# Designing an antibody against a DUF2969 protein

The surface this antibody Fv covers runs from a loop near the target's N-terminus, across strands bearing acidic and hydrophobic side chains, to a helix near the C-terminus. The target is a DUF2969 domain-containing protein from Liquorilactobacillus.

Target sequence: MSKKEKNIEVVEEEKSLNGQTILELKIAEKILGQIIPDGQRFQAVFPDKSIFRTVSQKEAVNLLLRNYHLHRLD

Starting design: VH: QVQLQESGPGLVKPSETLSLTCAVSGHRLTIFVKWGWIRQPPGRGLEWIGSISNTGNTYTNPSLKSRATISVDTSKNQFSLKLNSVTAADTAVYYCARTRLVGDTFAYWGQGTLVTVSS VL: DIQLTQSPSFLSASVGDRVTIICRASQGRSDDTAWYQQKPGKAPKLLIYAAFYFNSGVPSRFSGSGSGTEFTLTISSLQPEDFATYYCQQDEDDPITFGQGTKVEIK

The predicted pose of the binder on its target:
């Protein structure tokens, strides 16, 4: 763990993008990215706009969370 | 404000089918969540029965796969459990639940309904 | 199937104590562990998901940690309202499984 443990709450918001309902994730007002349904699959959209296509929603969420932790400095 | 409420018979005879419905209010159905059934025998731990997505994909505990059917009726904002060929071992409090928008953890639960299997 | 074993199954502690509950998975490399609190006659309440993240409204005295096959729930300063049974859950692969529970008694 980092130098100081924190209670982390992930905020989940449904939003409309080009007529499609998407899921946006945030921690402490910082946007982690979005999850966009793609048929039976999902897209994880990162803050730098790169996109990873995943088989499951859980996988897309995990990608965004890992990216947040890898780039976090406390 | 998601609210879930179980309904169905509290007493079911052995070998018959247990049938429960969960009414959902305060939430639009989306493909991001799953709807689950979890049971708890009196004085015992929690057992996941299965889950269903709004697209109809079902996930069922292998121990119950041959007997359990989970369905969703989006027009009624409800999902259901049928458990065939019940025995006394199926006596439990049955909970319906909804996942967070993120992941497969259950953030919203009904109050639970006791189903007793007895002749 | 991933079996979850909690330790201890039962503990008794005083208000203000630091309490740690361990959940051990039979296999896995997943951080997808959740913790629930259940009081008598009530539905379970989600406390922590994905090992570390808090569900809304959870008091800051609760925390989660761990990885691989061992995960912990810690209550930094036990309060009277924390009397309950605690369950861990994993959802790495099907089926979803729960630990057998840890009953926490105050006193």
């Amino acid at each position: 763990m980092s130098k100081k443990e924190k209670n982390i709450e992930v905020v989940e918001e449904e939003k409309s993008l080009n007529g499609q309902t998407i899921l946006e994730l945030k921690i402490a007002e910082k946007i982690l990215g979005q999850i966009i349904p793609d048929g039976q699959r999902f897209q994880a959209v990162f803050p730098d706009k790169s996109i990873f296509r995943t088989v499951s929603q859980k996988e897309a969420v995990n990608l965004l969370l890992r990216n947040y932790h890898l780039h976090r400095l406390d | 404000q998601v609210q879930l409420q179980e309904s169905g018979p509290g007493l079911v005879k052995p070998s018959e089918t247990l049938s429960l419905t969960c009414a959902v209010s305060g939430h639009r159905l989306t493909i991001f969540v799953k709807w689950g059934w979890i049971r708890q025998p009196p004085g015992r731990g929690l057992e996941w029965i299965g889950s269903i997505s709004n697209t109809g994909n079902t996930y069922t505990n292998p121990s119950l796969k041959s007997r359990a059917t989970i369905s969703v009726d989006t027009s009624k904002n409800q999902f259901s459990l049928k458990l065939n060929s019940v025995t006394a071992a199926d006596t439990a409090v049955y909970y319906c639940a909804r996942t967070r928008l993120v992941g497969d953890t259950f953030a919203y639960w009904g109050q639970g309904t006791l189903v007793t299997v007895s002749s | 199937d991933i079996q979850l074993t909690q330790s201890p199954s039962f503990l008794s502690a005083s208000v203000g104590d630091r309490v740690t509950i361990i959940c051990r998975a039979s296999q896995g490399r997943s951080d997808d562990t959740a913790w629930y609190q259940q009081k008598p006659g009530k539905a379970p309440k989600l406390l922590i998901y994905a090992a570390f993240y808090f569900n809304s409204g959870v008091p800051s005295r609760f925390s989660g940690s761990g990885s691989g096959t061992e995960f912990t729930l810690t209550i930094s300063s036990l309060q009277p309202e924390d009397f309950a049974t605690y369950y861990c859950q994993q959802d790495e692969d099907d089926p979803i499984t729960f630990g057998q529970g840890t009953k926490v008694e105050i006193k």

Every structure and every change in binding described here is computed, and none is measured. Numbering is sequential along each chain and follows no antibody scheme. Binder residues carry VH or VL, and unprefixed residues belong to the target. Each round is compared with the best design so far.

## The acidic strand and the helix end

VH Leu101, in CDR-H3, lies against Glu12, Glu14 and Leu23, and its backbone hydrogen-bonds to Glu12 and Gln57. Is VH L101K a stronger binder, a weaker one, or no different? Stronger, by prediction, and it becomes the best design so far. Lysine keeps those contacts and adds a salt bridge to Glu14. Its long carbon chain probably packs as leucine does while delivering a positive charge to an acidic patch.

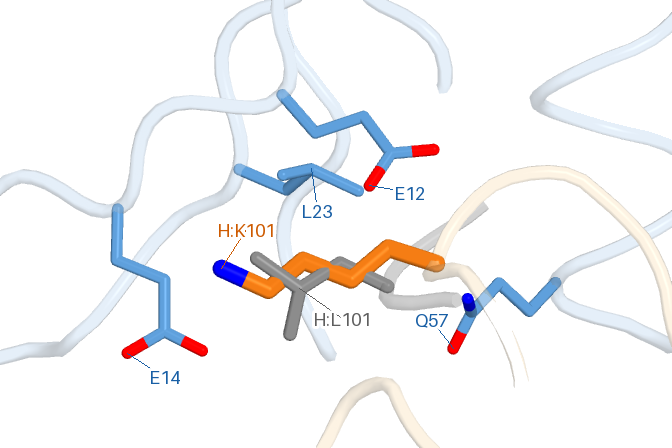
VH L101K, with the old side chain gray, the new one orange, and the target's Glu12, Glu14, Leu23 and Gln57 blue. These views use one predicted model apiece and draw its polar contacts as dashes; the text goes by what most predictions agree on, which may be fewer bonds.

VL Phe52, in CDR-L2, rests on His69 at the helix end. Does VL F52R tend to improve or spoil binding? It seems to do neither in the prediction, so phenylalanine stays. Arginine only grazes His69, which suggests that the ring's contact is worth little.

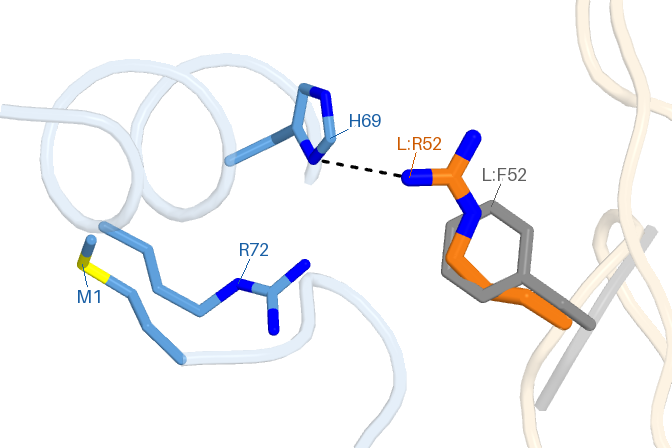
VL F52R with Met1, His69 and Arg72.

## The strand face and the groove beside the helix

VH Phe32, in CDR-H1, nestles among Glu14, Thr21, Ile22, Leu23, Pro37 and Gln57, with a backbone hydrogen bond to Gln57. Does VH F32A reduce binding? Yes, predicted binding falls sharply, and the substitution is dropped. The model can no longer place the antibody reliably, so new contacts cannot be read. A methyl group presumably leaves this largely hydrophobic pocket empty.

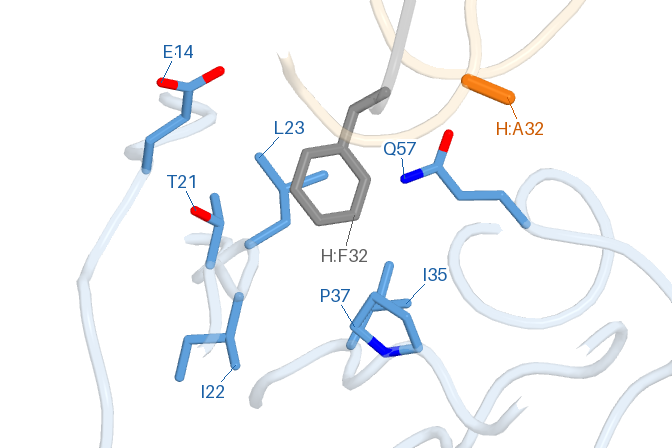
VH F32A with Thr21, Ile22, Leu23, Pro37 and Gln57.

The next round changes that same pocket residue along with VL Glu92, in CDR-L3, which just brushes Lys58. Where does VH F32Y/VL E92T belong: stronger, weaker or unchanged? It is predicted to be much weaker, with no dependable docking, and is discarded. The pocket may lack room or a partner for tyrosine's hydroxyl, but the two substitutions cannot be judged separately.

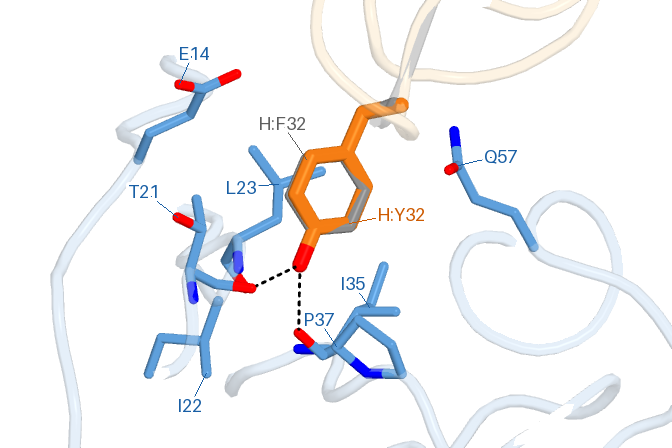
VH F32Y with Thr21, Leu23, Ile35, Pro37 and Gln57.

VL Tyr53, in CDR-L2, sits against Ile8, Val10, Leu65 and His69, and hydrogen-bonds to His69. Would VL Y53Q improve binding or spoil it? The prediction is that it spoils it badly, so tyrosine remains. The complex becomes uncertain. Glutamine can form hydrogen bonds, but it probably cannot replace a broad ring wedged between hydrophobic side chains.

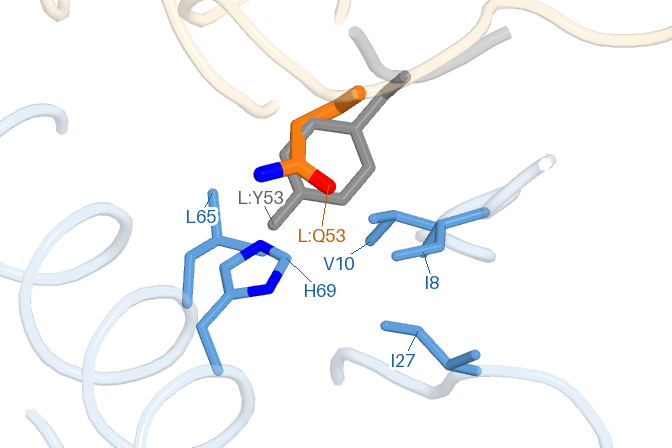
VL Y53Q with Ile8, Val10, Ile27, Leu65 and His69.

Return to VH Phe32, seated on Leu23 and Pro37. Does VH F32R reduce binding? Yes, by a large computed margin, and it is set aside. No trustworthy arrangement emerges. Arginine has bulk, but burying its charge among these side chains is likely to be costly.

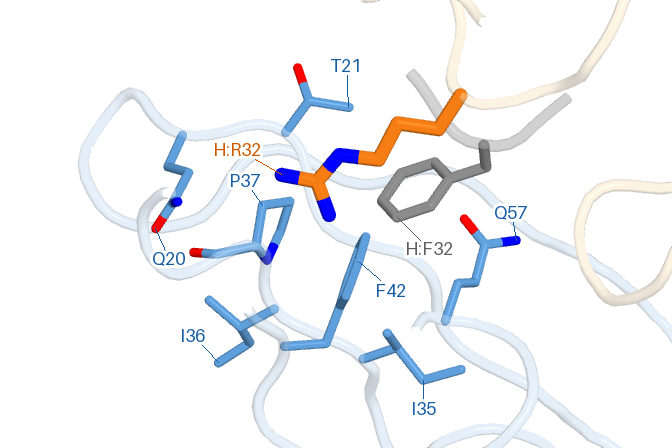
VH F32R, overlaid on the earlier design's pose, with Thr21, Ile35, Pro37 and Gln57.

VL Phe52 touches His69, while VL Tyr53 spans the groove from Ile8 to Leu65. Is VL F52Y/Y53H stronger, weaker or the same? Weaker, as modelled, and the pair is not kept. Its placement is also unsure. The smaller, more polar ring at VL 53 is the likelier cause, given the earlier single substitutions at these positions, though this round does not isolate it.

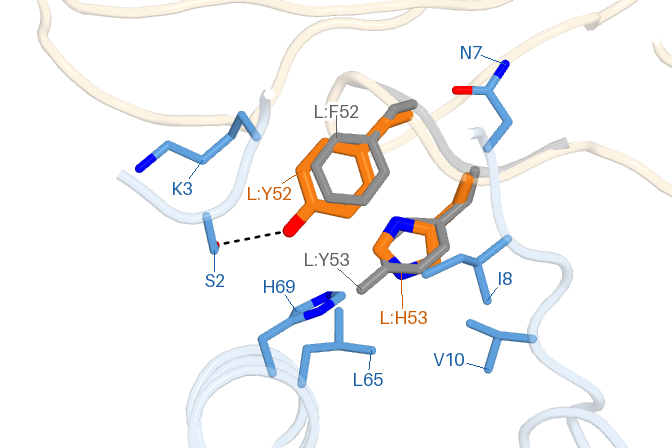
VL F52Y/Y53H with Ile8, Val10, Leu65 and His69.

Consider VH Phe32 again, with its ring against Thr21, Ile22 and Leu23. Does VH F32H tend to help or harm? It is predicted to do great harm, leaving the binding mode unresolved, and is rejected. Histidine is flat and aromatic too, so aromaticity alone seems insufficient without phenylalanine's size and nonpolar surface.

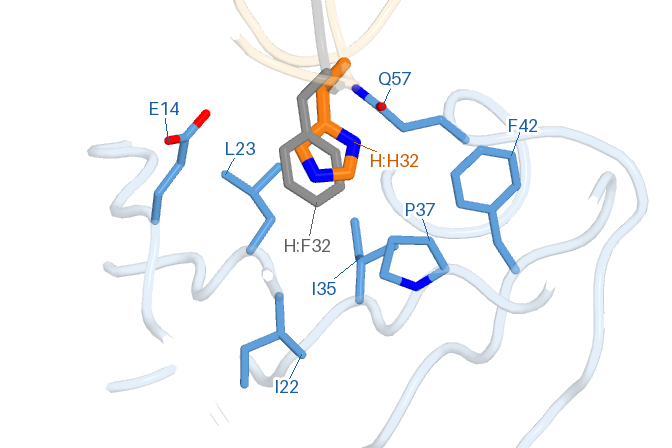
VH F32H with Ile22, Leu23, Ile35, Pro37 and Gln57.

The pocket around VH Phe32 also includes the polar Glu14 and Gln57. Does VH F32Q reduce binding? Yes, the expected loss is large, and phenylalanine stays. The model settles on no convincing complex. Any hydrogen bonds an amide might offer apparently cannot repay the lost packing.

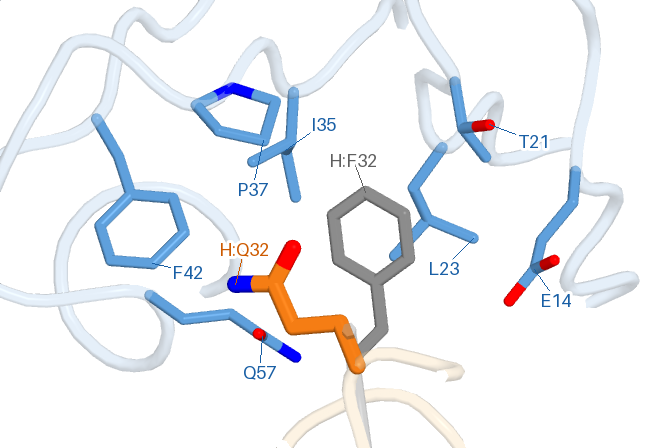
VH F32Q, overlaid on the earlier design's pose, with Glu14, Leu23, Pro37 and Gln57.

## The strand around Glu12

VH Lys101 lies along Glu12 and Leu23 and pairs with Glu14. Would you call VH K101W stronger, weaker or unchanged? The prediction is far weaker, with no clear docking, so lysine is retained. Lost charge is probably only part of the story, since neutral leucine also fits here. The rigid indole may be too wide, disturbing the backbone bonds to Glu12 and Gln57.

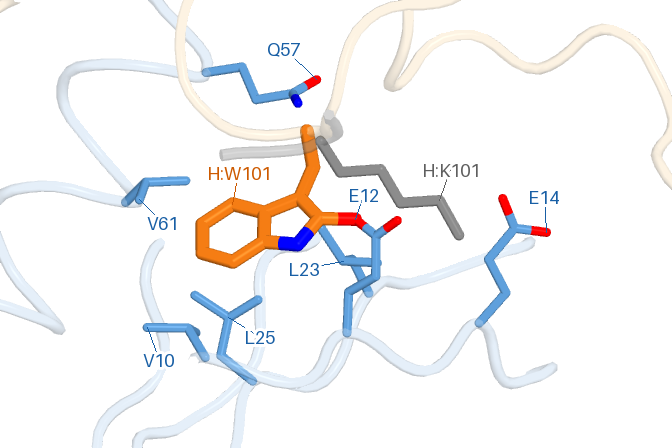
VH K101W with Glu12, Glu14, Leu23, Leu25 and Gln57.

Its neighbor VH Arg100 leans on Glu12, forms a salt bridge with it, and hydrogen-bonds to the backbone of Val10. Does VH R100K improve or spoil binding? It improves predicted binding and joins the best design so far. Lysine preserves the packing and salt bridge but gives up the bond to Val10. The contacts do not explain the gain.

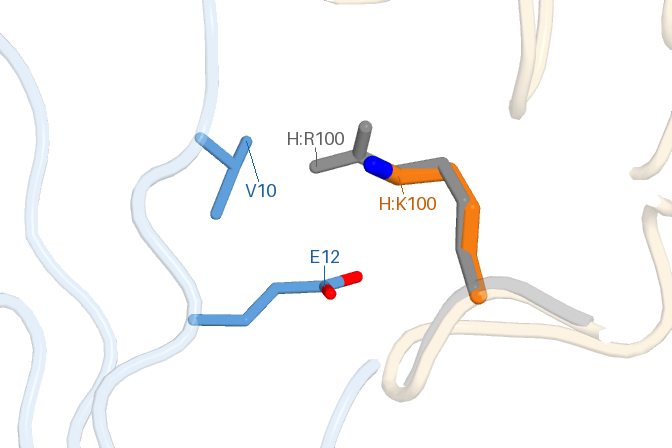
VH R100K with Val10 and Glu12.

VL Tyr49, a framework residue, touches Val10 and hydrogen-bonds to its backbone. Does VL Y49F reduce binding? Yes, computed binding declines, and the substitution is left behind. Phenylalanine still meets Val10 but has no hydroxyl to bond with, while VL Tyr53 gains contact with Ile27 and Tyr68. Losing a polar group beside the target's backbone may be the cost, though that does not make this particular bond indispensable.

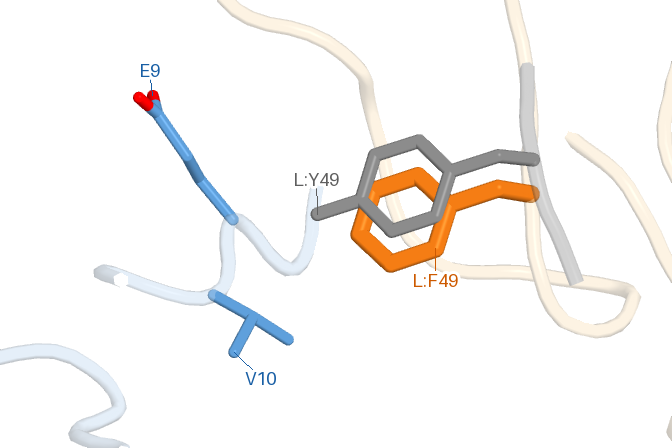
VL Y49F with Glu9 and Val10.

## Around Glu14, His69 and the N-terminal loop

VH Thr30 hydrogen-bonds to Glu14, next to the pocket holding VH Phe32. Is VH T30V/F32L stronger, weaker or no different? Much weaker, according to the model, which cannot position it with confidence, and the pair is dropped. Valine removes a hydroxyl, and leucine replaces a flat ring with a smaller, branched group. Either could matter, although the earlier rounds cast suspicion on VH 32.

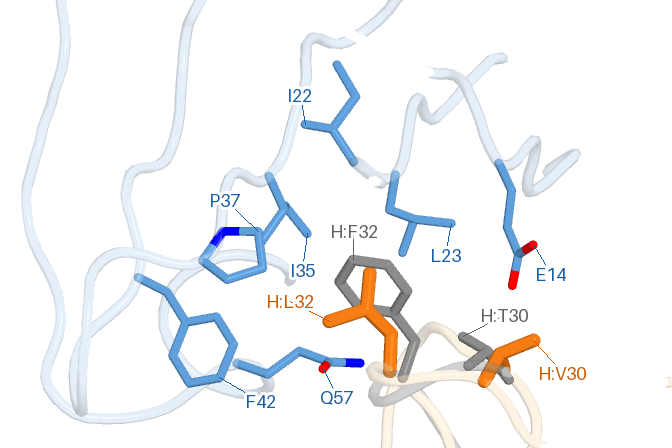
VH T30V/F32L with Glu14, Leu23, Ile35, Pro37 and Gln57.

Now take VH Thr30, bonded to Glu14, together with VL Phe52, resting on His69. Does VH T30S/VL F52E tend to improve or spoil binding? Neither, as far as the prediction shows, and the best design so far stands. Serine keeps the bond to Glu14, and glutamate trades packing on His69 for a hydrogen bond. Both positions appear accommodating, unless opposite effects cancel.

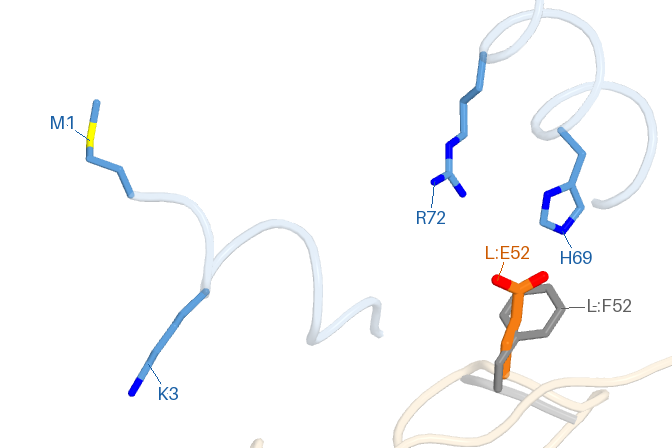
VL F52E with Met1, Lys3, His69 and Arg72.

VL Tyr49 contacts and hydrogen-bonds to Val10, while VL Phe54 lies on Asn7 and Ile8 and pairs backbone to backbone with Ile8. Does VL Y49H/F54H reduce binding? No, it increases predicted binding, and both substitutions are carried forward. VL His54 keeps the Asn7 contact and backbone pairing, and trades packing on Ile8 for another hydrogen bond to its backbone. VL His49 loses the bond to Val10 and scarcely reaches it. VL Tyr53 gains Ile27, Tyr68 and a bond to the backbone of Leu65.

The new hydrogen bonds may account for the gain, but neither histidine can take sole credit. Notice that the extra packing by VL Tyr53 also appears with VL Y49F, so it is not enough alone.

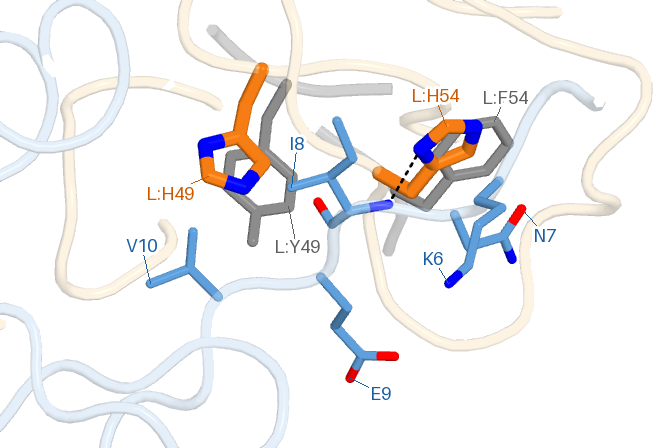
VL Y49H/F54H with Asn7, Ile8, Glu9 and Val10.

## The helix around Lys58

VL Asp32, in CDR-L1, now hydrogen-bonds to Asn62, and VL Asp93, in CDR-L3, has only a glancing contact with Lys58. Is VL D32F/D93S stronger, weaker or unchanged? Stronger, by prediction, and both are kept. VL Phe32 lies across Lys58 and Asn62, while VL Ser93 makes no lasting contact. VH Asp104 gains a salt bridge to Lys58, VL His49 settles against Val10, and VL Glu92 loses a backbone bond to Lys58. The ring may cover the lysine's carbon chain while another aspartate meets its charge, but the two substitutions' shares are unknown.

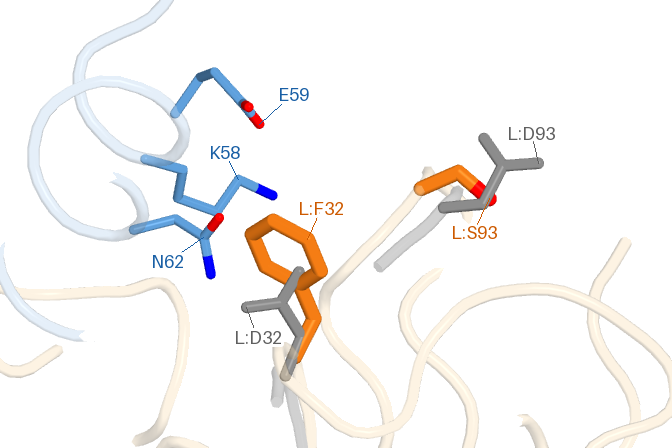
VL D32F/D93S with Lys58, Glu59 and Asn62.

## The whole interface

The best design overall carries VH R100K/L101K and VL D32F/Y49H/F54H/D93S. It is predicted to bind far better than the starting design, with a confidently modelled interface.

Final design: VH: QVQLQESGPGLVKPSETLSLTCAVSGHRLTIFVKWGWIRQPPGRGLEWIGSISNTGNTYTNPSLKSRATISVDTSKNQFSLKLNSVTAADTAVYYCARTKKVGDTFAYWGQGTLVTVSS VL: DIQLTQSPSFLSASVGDRVTIICRASQGRSDFTAWYQQKPGKAPKLLIHAAFYHNSGVPSRFSGSGSGTEFTLTISSLQPEDFATYYCQQDESDPITFGQGTKVEIK

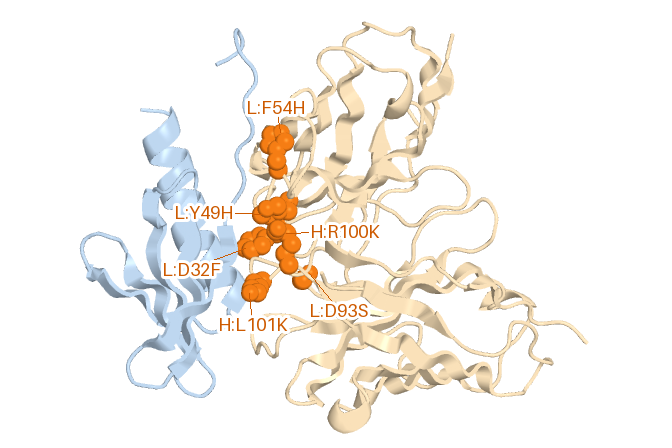
The final complex, with the target pale blue, the binder pale orange, and side chains that differ from the start as orange spheres.

What does this target want? The predictions favor two aromatic anchors: phenylalanine at VH 32, in the pocket by Leu23 and Pro37, and tyrosine at VL 53, between Ile8, Val10 and Leu65. Along the acidic strand they favor slender, positive side chains, with lysines at VH 100 and 101 meeting Glu12 and Glu14.

They also favor two pairs, each supported only as a pair: histidines at VL 49 and 54 beside the N-terminal loop, and VL Phe32 with VL Ser93 near Lys58. VL 52 appears permissive, and either small hydroxyl side chain seems to serve at VH 30.

The predictions argue against shrinking either anchor or making it more polar, against a bulky ring at VH 101, and against phenylalanine at VL 49.